Designing an antibody Fv against a ClpS protein

A phenylalanine in a surface loop was the landmark of this site on the ClpS core domain-containing adaptor protein from Chamaesiphon. Both chains of the starting antibody Fv gathered around its ring. All structures and outcomes here were computed, by comparing predicted interfaces, and none was measured.

Target sequence: MSVETIEQRSTSRKLAPNYRVLLHNDDFNSMEHVVQVLMTNIPHMSETKAISVMMEAHQNEMALVIVCNQEHAEHYCDVLKSHGLTSTIEPAE

Starting Fv: VH: QVQLVQSGAEVKKPGSSVKVSCKASGGTSTSKGFSWVRQAPGQGLEWMGWIRLSDDYTNYAQKFQGRVIITADESSNTAYMELNSLKSEDTAVYYCAKFRRRRRSRRRRDNIRPLEIWGQGTMVTVSS VL: DIVLTQTPLSLPVSLGDQASISCRSSQSLLTLMGNNALHWYLQKPGQSPKLLIYKASNRASGVPDRFSGSGSGTDFTLKISRVEAEDLGVYFCSQNLNGITYTFGAGTKLELK

Folding the sequences together gives this model.
């Protein structure tokens, strides 16, 4: 295990506090629309993962979409809202 | 039951604007959204846009983007559709419509619902 | 936009005939829950559209059982087993696959021969 590897992980965690982007259930958007918006706008969002996130929000009122730095979390939240979805962010820690 | 009552017919000149109102009454179990649909004489139905009353989120058909403004007053359960820069081809009957709100249920269901509740329509005639 | 193509555009009938109207979608309307986001309306002269069938095959409240809908994916059919005078008018199919936005077919006029 190299010192460089450990420092990289530690530095990344200290420099930018992470935020959770949350998807909330709503009574309007179809499941198909939610899945399409997630896949199109959230990085690394496969169809299988998008369906899982959508189903969790549908069944449990809320689901985690992604964890990222605050600037990106605000952007993703705004993009989800711009497509009619209900989204919030919260600190991960 | 739920009724959608629209404002009366209007005659407008090209280049002007029209604002049609739609008030929902007679029940509390309707969805919190209003769609607007128009129909030119002898023609088909054309969805124009939608507003969600809880947060005023709007979605407009691309054809009307930039000319249509849909607003709402949640306290009076009334939606408004304003169409700007009117042309003769905007002569049509304008409808508001809603889908029904589901009763709260322990089972989750998809949100695919038809436009079931329609206003009586408002004729807008654009002529010089 | 999802395009709905209705055929025929005009359907002349005699009372008592069976009528069949087709709606074809430019893309699949089958949802993850196994429903189809396709609906049928009747519009009589001077009236607002009235919902007949929702999610391809479910009759709306008060709609007679002579109306039936079928199909899945891209191809849908509305059938009237025995046309009555009150059934005359223009039939539209409509879709809302994303739950909020709608498109409509051009309509099929059901009229007496």
């Amino acid at each position: 295990m190299s010192v460089e590897t450990i420092e990289q992980r530690s530095t990344s965690r200290k420099l930018a506090p992470n935020y959770r982007v949350l998807l909330h259930n709503d009574d309007f958007n179809s499941m198909e629309h939610v899945v399409q918006v997630l896949m199109t706008n959230i990085p690394h969002m496969s169809e299988t993962k998008a369906i899982s996130v959508m189903m969790e929000a549908h069944q449990n009122e809320m689901a985690l979409v992604i964890v990222c730095n605050q600037e990106h979390a605000e952007h993703y939240c705004d993009v989800l809202k711009s497509h009619g979805l209900t989204s919030t962010i919260e600190p991960a820690e | 039951q739920v009724q959608l009552v629209q404002s009366g017919a209007e005659v407008k000149k090209p280049g002007s604007s029209v604002k049609v109102s739609c008030k929902a009454s007679g029940g509390t179990s309707t969805s919190k959204g209003f769609s607007w649909v128009r129909q030119a004489p002898g023609q088909g139905l054309e969805w124009m846009g939608w507003i969600r009353l809880s947060d005023d989120y709007t979605n407009y058909a691309q054809k009307f983007q930039g000319r249509v403004i849909i607003t709402a007053d949640e306290s009076s359960n009334t939606a408004y559709m304003e169409l700007n820069s009117l042309k003769s081809e905007d002569t049509a009957v304008y409808y508001c419509a809603k889908f029904r709100r589901r009763r709260r249920s322990r089972r989750r269901r998809d949100n695919i619902r038809p436009l079931e509740i329609w206003g009586q329509g408002t004729m807008v005639t654009v002529s010089s | 936009d999802i395009v709905l193509t209705q055929t025929p555009l005009s359907l002349p009938v005699s009372l008592g005939d069976q009528a069949s109207i087709s709606c074809r979608s430019s893309q699949s309307l089958l949802t993850l829950m196994g429903n189809n986001a396709l609906h049928w309306y009747l519009q009589k002269p001077g009236q607002s559209p009235k919902l007949l069938i929702y999610k391809a095959s479910n009759r709306a409240s008060g709609v007679p059982d002579r109306f039936s809908g079928s199909g899945s994916g891209t191809d849908f059919t509305l059938k009237i087993s025995r046309v009555e005078a009150e059934d005359l008018g223009v039939y539209f199919c409509s879709q809302n696959l994303n739950g909020i936005t709608y498109t409509f077919g051009a309509g099929t006029k059901l009229e007496l021969k």

Numbering is sequential along each chain, without an antibody scheme. Binder residues are marked VH or VL, and unmarked residues belong to the target.

The phenylalanine, F28, followed the acidic D26 and D27, with the helical residues M31, E32, M54 and H58 nearby. At the start, VH W50, VH R52, VH F99 and VL I100 surrounded F28. CDR-H3 also reached H58, CDR-L1 covered M31 and E32, and CDR-L3 hydrogen-bonded to S30. Each variant was made from the best design so far, called the template.

The first variant, VH F99W + VH R113K, left predicted affinity about the same. In CDR-H3, tryptophan lay against F28 as phenylalanine had, and lysine kept arginine's hydrogen bond to the D27 backbone. Both substitutions preserved the existing chemistry, and the starting design remained the template.

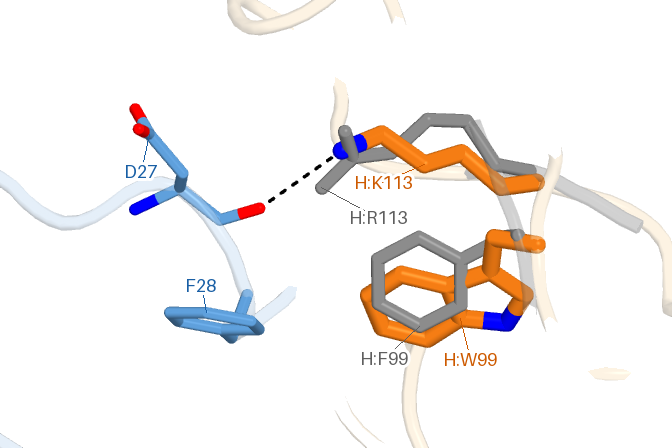
VH F99W + VH R113K beside D27 and F28, with old side chains gray, new ones orange and target residues blue. These views use one predicted model apiece and draw its polar contacts as dashes; the discussion ignores those that don't recur across predictions.

VH R108L + VH R109T + VL L32H was computed to be neutral and was not kept. VH L108 traded a salt bridge with E61 for nonpolar contact with M31, M54 and M55, and both CDR-H3 positions lost hydrogen bonds to H58. In CDR-L1, histidine left M31 but hydrogen-bonded to E32 and E47. Gains and losses may have cancelled.

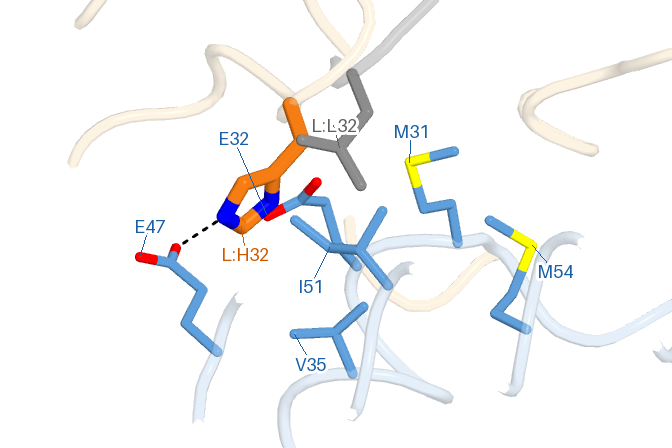
VL L32H among target M31, E32, E47 and I51.

With VH R52G + VH F99M + VL G99I, the design was far less likely to bind, by the model. Previously VH R52 had touched F28 and bonded to the G84 backbone, VH F99 had met F28, and VL G99 in CDR-L3 had grazed F28 and S30. The variant could not be placed reliably on the target, so no new contacts explained the loss.

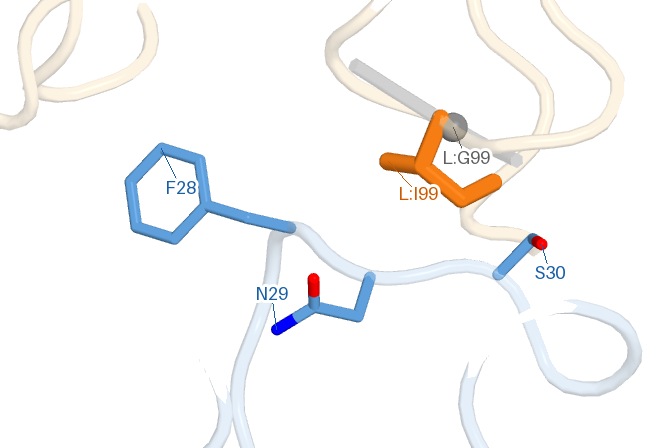
VL G99I overlaid on the template's pose, near F28, N29 and S30.

Predicted affinity increased with VH D110Y + VL L32M. The CDR-H3 aspartate had only brushed M31, whereas tyrosine settled among N25, D26, N29, M31, V34, M54 and H58. Its hydroxyl bonded to the H24 backbone, and its own backbone to H58. A large ring with a polar tip plausibly suited this partly nonpolar pocket. However, VL M32 also exchanged contact with I51 for V35, and VH R101 gained a salt bridge to D27, so the credit could not be divided. This variant became the template.

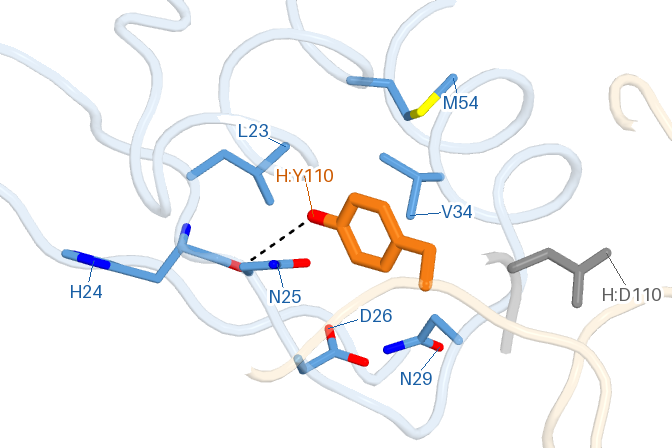
VH D110Y near H24, N25, D26, N29, V34 and M54, with the old binder overlaid on the new pose.

VH W50Y + VH Y57R, both in CDR-H2, was predicted to diminish binding sharply. VH Y50 still met F28, but the arginine abandoned the tyrosine's seat on S82, H83 and G84, along with a hydrogen bond to the S82 backbone. It lay beside K81 instead, where repulsion between positive charges probably added to the cost. The template stood.

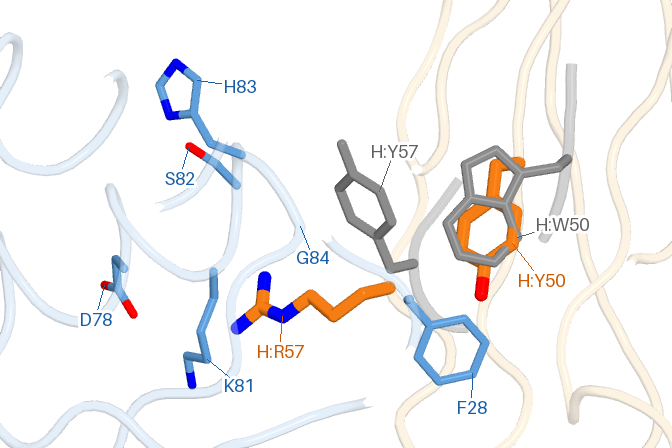
VH W50Y + VH Y57R with F28, K81, S82, H83 and G84.

The variant VH Y110G + VL G99M was expected to be a much weaker binder. Glycine removed the ring that had filled the pocket by M31 and M54, while methionine added bulk next to F28 and S30. Either could have done harm, but no dependable complex emerged to tell them apart.

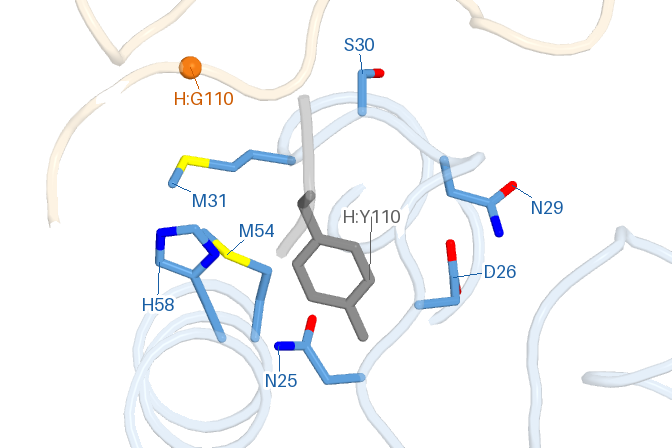
VH Y110G overlaid on the template's pose, near N25, D26, M31, M54 and H58.

VH G33V + VH R107H was computed to be unfavorable. Valine in CDR-H1 made fuller contact with F28 than glycine had, but VH R52 lost its own contact with that ring. In CDR-H3, the mostly uncharged histidine gave up arginine's salt bridge to E61 and found no lasting partner. These losses may have outweighed the added packing.

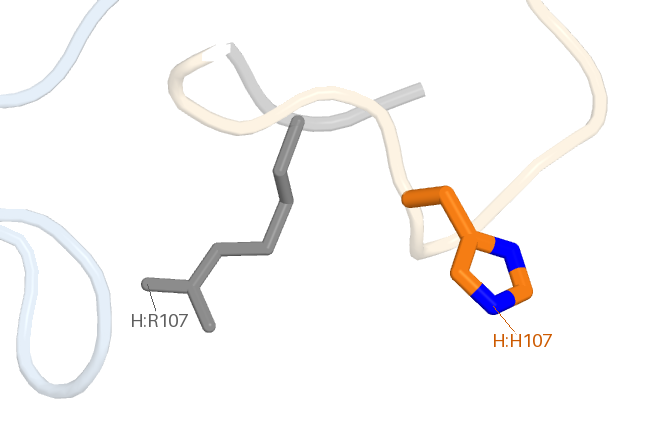
VH R107H, with the old binder overlaid on the new pose and no target residue near enough to draw.

VH R108I + VH Y110F made little difference to predicted binding, and the template was unchanged. Phenylalanine occupied the tyrosine's pocket without the bond to H24, suggesting that the ring mattered more than the hydroxyl. Some compensation was possible, since isoleucine replaced a loosely engaged arginine, rested against D26 and D27, and bonded to N25 through its backbone.

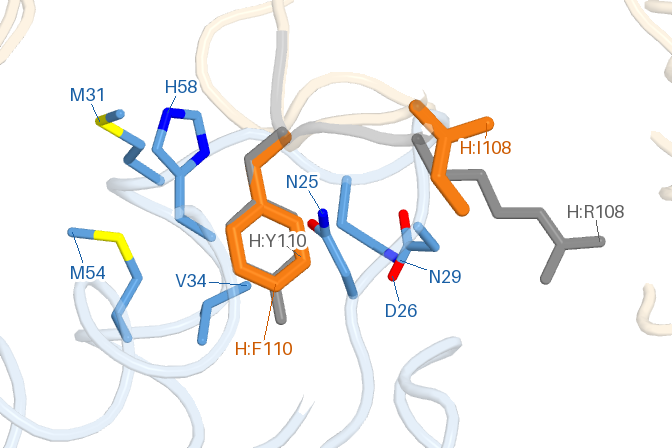
VH R108I + VH Y110F with N25, D26, N29, M31, V34, M54 and H58.

VH F99R + VH R101K + VH R108I was predicted to boost binding. VH R99 stayed against F28 and added a hydrogen bond to its backbone, which a phenylalanine side chain cannot offer. VH K101 preserved the salt bridge to D27, and VH I108 lay along N25, D26 and D27. VH R113 also formed a salt bridge with D27. Positive charges and hydrogen bond donors seemed to suit this acidic loop, and all three substitutions entered the template.

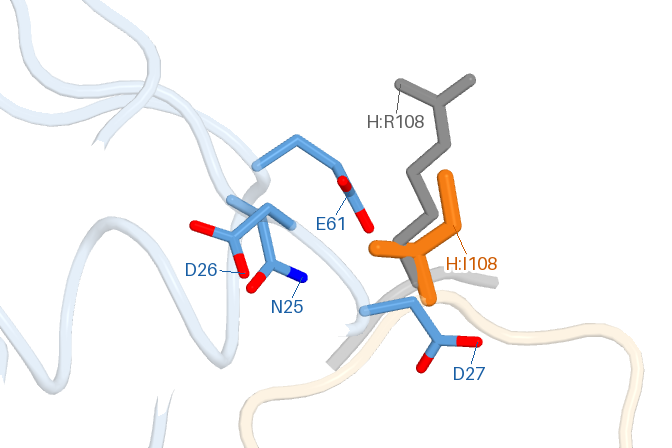
VH R108I beside N25, D26, D27 and E61.

Predicted affinity decreased with VH Y110D + VL I100L. Aspartate vacated the pocket and merely skimmed S30 and M31, while VH I108 shifted from N25 and D26 toward M31, M55 and H58. The CDR-L3 leucine kept contact with F28 and added N29 and H33, making the missing ring the likelier cause.

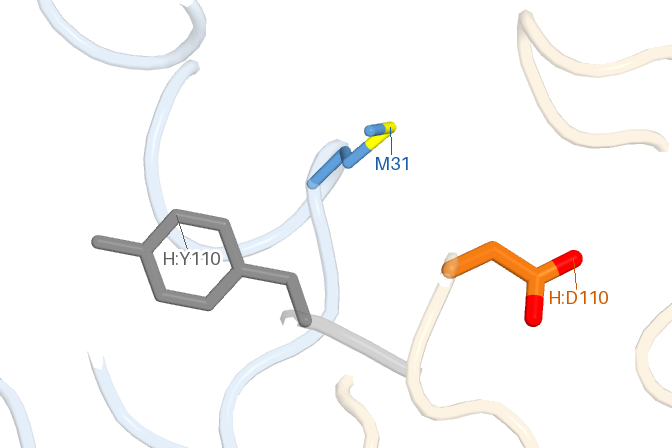
VH Y110D near M31, with the old binder overlaid on the new pose.

VH Y57H + VH K101R + VH I108R was about as likely to bind as the template, by the model, and was not adopted. Histidine retained only the contact with G84, VH R101 had no stable partner, and VH R108 kept most of isoleucine's contacts. Because undoing two of the three latest accepted substitutions cost little, VH F99R was the likeliest source of that gain, although it was never tested alone.

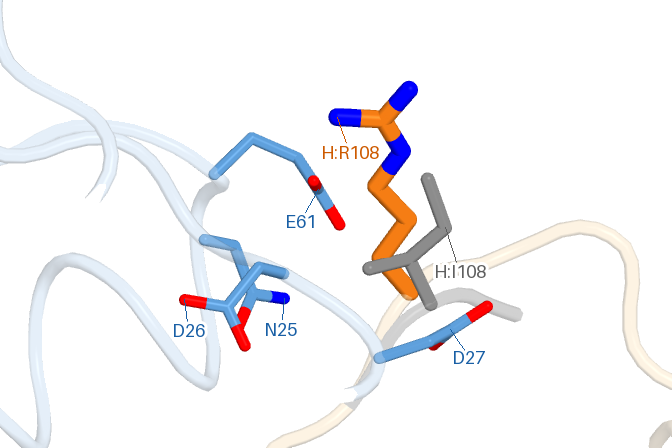
VH I108R beside N25, D26, D27 and E61.

The combination VH K32S + VH I112V + VL T31Y was expected to be a weaker binder. VH position 32 stayed at the fringe of F28, and valine made closer contact with S30. The tyrosine, however, hardly reached E32, against which threonine had rested. Neighboring VL M32 lost its hold on E32 too, and the salt bridge from VH K101 to D27 disappeared. The bulky ring may have unsettled CDR-L1.

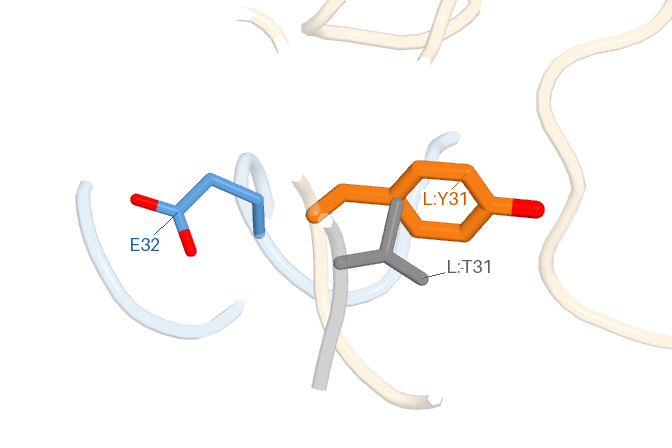
VL T31Y next to target E32.

VH I108V + VL T31R + VL G99K was computed to be strongly unfavorable. Valine kept most of isoleucine's contacts, and arginine still lay against E32. Lysine reached H33 from a position where glycine had sat lightly against F28, N29 and S30. Elsewhere, hydrogen bonds to D27, F28 and S82 were lost, perhaps because making room for lysine shifted the binder.

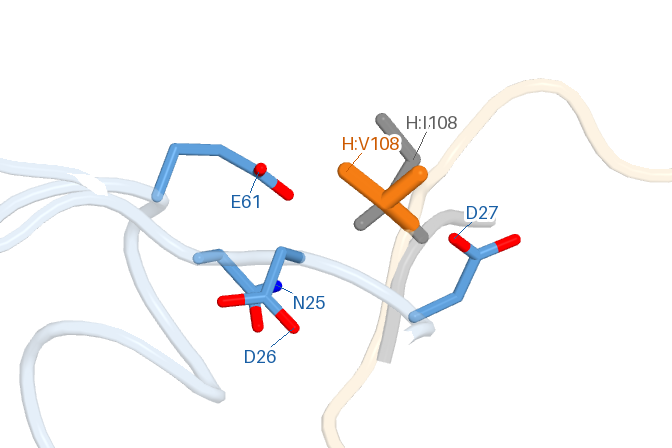
VH I108V beside N25, D26, D27 and E61.

For VH R107Y + VL G99D, predicted affinity decreased greatly. Neither original residue had made more than glancing contact, and the variant had no trustworthy placement, so contacts offered no explanation. Yet a side chain at VL position 99 had again accompanied a large loss, suggesting that CDR-L3 needed glycine's small size or backbone freedom.

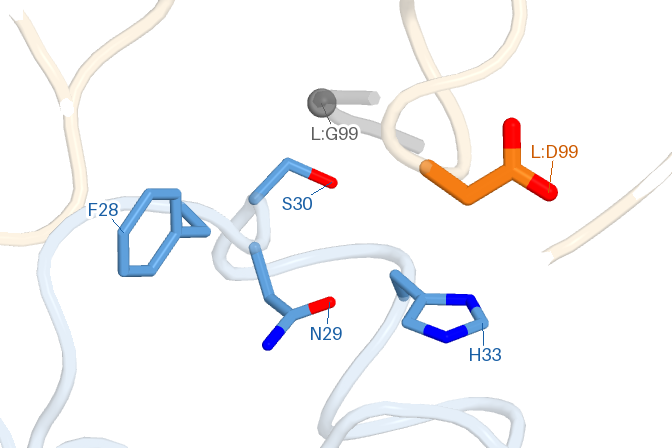
VL G99D overlaid on the template's pose, near F28, N29, S30 and H33.

VH Y57S + VH Y110L + VL L97I was predicted to diminish binding severely. The tyrosines had covered the patch from S82 to G84 and filled the pocket by M54, while VL L97 had touched E32 and bonded to S30. The new complex was too uncertain to read, though removing both rings was a plausible cause. The template was retained.

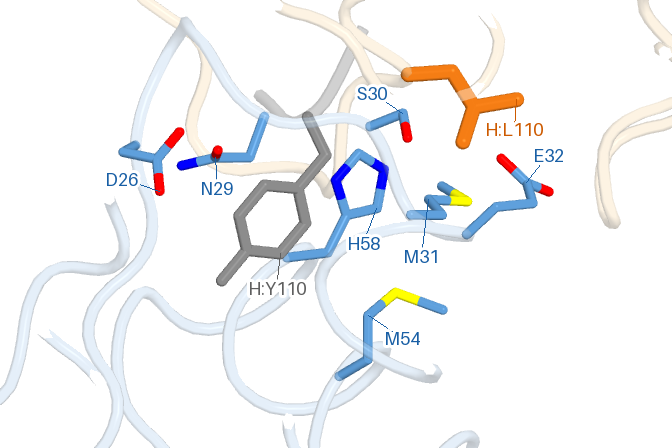
VH Y110L overlaid on the template's pose, near D26, N29, M31, M54 and H58.

With VH R52K + VH Y57W, expected binding was essentially unchanged, and neither substitution was kept. Lysine stayed on F28 but lacked arginine's bond to the G84 backbone. Tryptophan covered S82, H83 and G84 as tyrosine had, and hydrogen-bonded to the K81 backbone instead. Like the earlier histidine, it suggested that this patch accepted various aromatic rings.

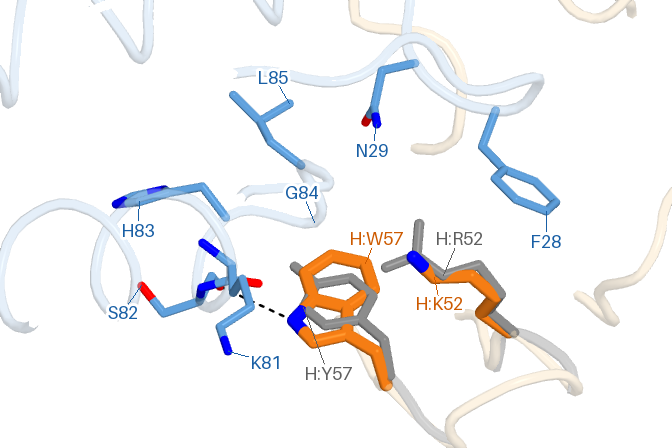
VH R52K + VH Y57W with F28, K81, S82, H83 and G84.

VH W50L + VL L97Y was more likely to bind, by the model, and became the template. Leucine gave up tryptophan's contact with F28, while the CDR-L3 tyrosine kept the backbone bond to S30 and the contact with E32. VL I100 gained contact with N29, but hydrogen bonds to S82 and D27 were lost elsewhere. The contacts did not readily explain this improvement.

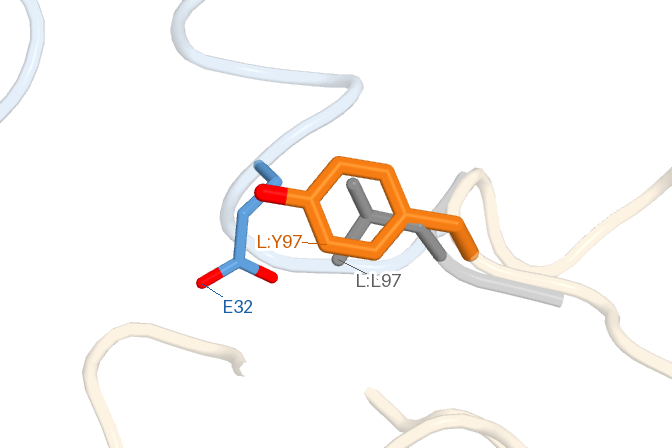
VL L97Y next to target E32.

That variant was the best design overall, with a confidently modelled interface and far better predicted binding than the start. It carried VH W50L + F99R + R101K + R108I + D110Y and VL L32M + L97Y.

Final Fv: VH: QVQLVQSGAEVKKPGSSVKVSCKASGGTSTSKGFSWVRQAPGQGLEWMGLIRLSDDYTNYAQKFQGRVIITADESSNTAYMELNSLKSEDTAVYYCAKRRKRRRSRRIRYNIRPLEIWGQGTMVTVSS VL: DIVLTQTPLSLPVSLGDQASISCRSSQSLLTMMGNNALHWYLQKPGQSPKLLIYKASNRASGVPDRFSGSGSGTDFTLKISRVEAEDLGVYFCSQNYNGITYTFGAGTKLELK

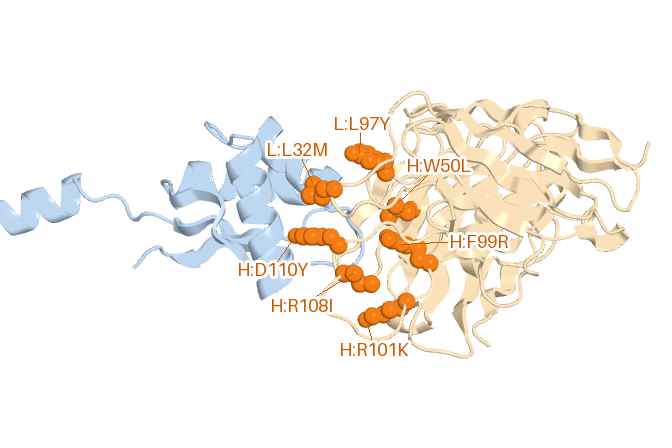
The whole final complex, with the target pale blue, the binder pale orange and side chains that differ from the start as orange spheres.

Taken together, the predictions favored an aromatic ring, tyrosine or phenylalanine, at VH position 110, in the pocket lined by M31, V34, M54 and H58. They favored another ring at VH position 57, over H83 and G84. Around the acidic loop they preferred packing combined with polar partners: VH R52, VH R99 and VL I100 against F28, and VH K32, VH N111 and VH R113 engaging D27. VL T31 and VL M32 held the helix at E32, while the backbones of VL Y97 and VL N98 bonded to S30.

The changes to avoid, each inferred from variants with several substitutions, were replacing VL G99, removing the ring at VH position 110 or 57, placing a positive charge beside K81, and putting a large side chain at VL position 31.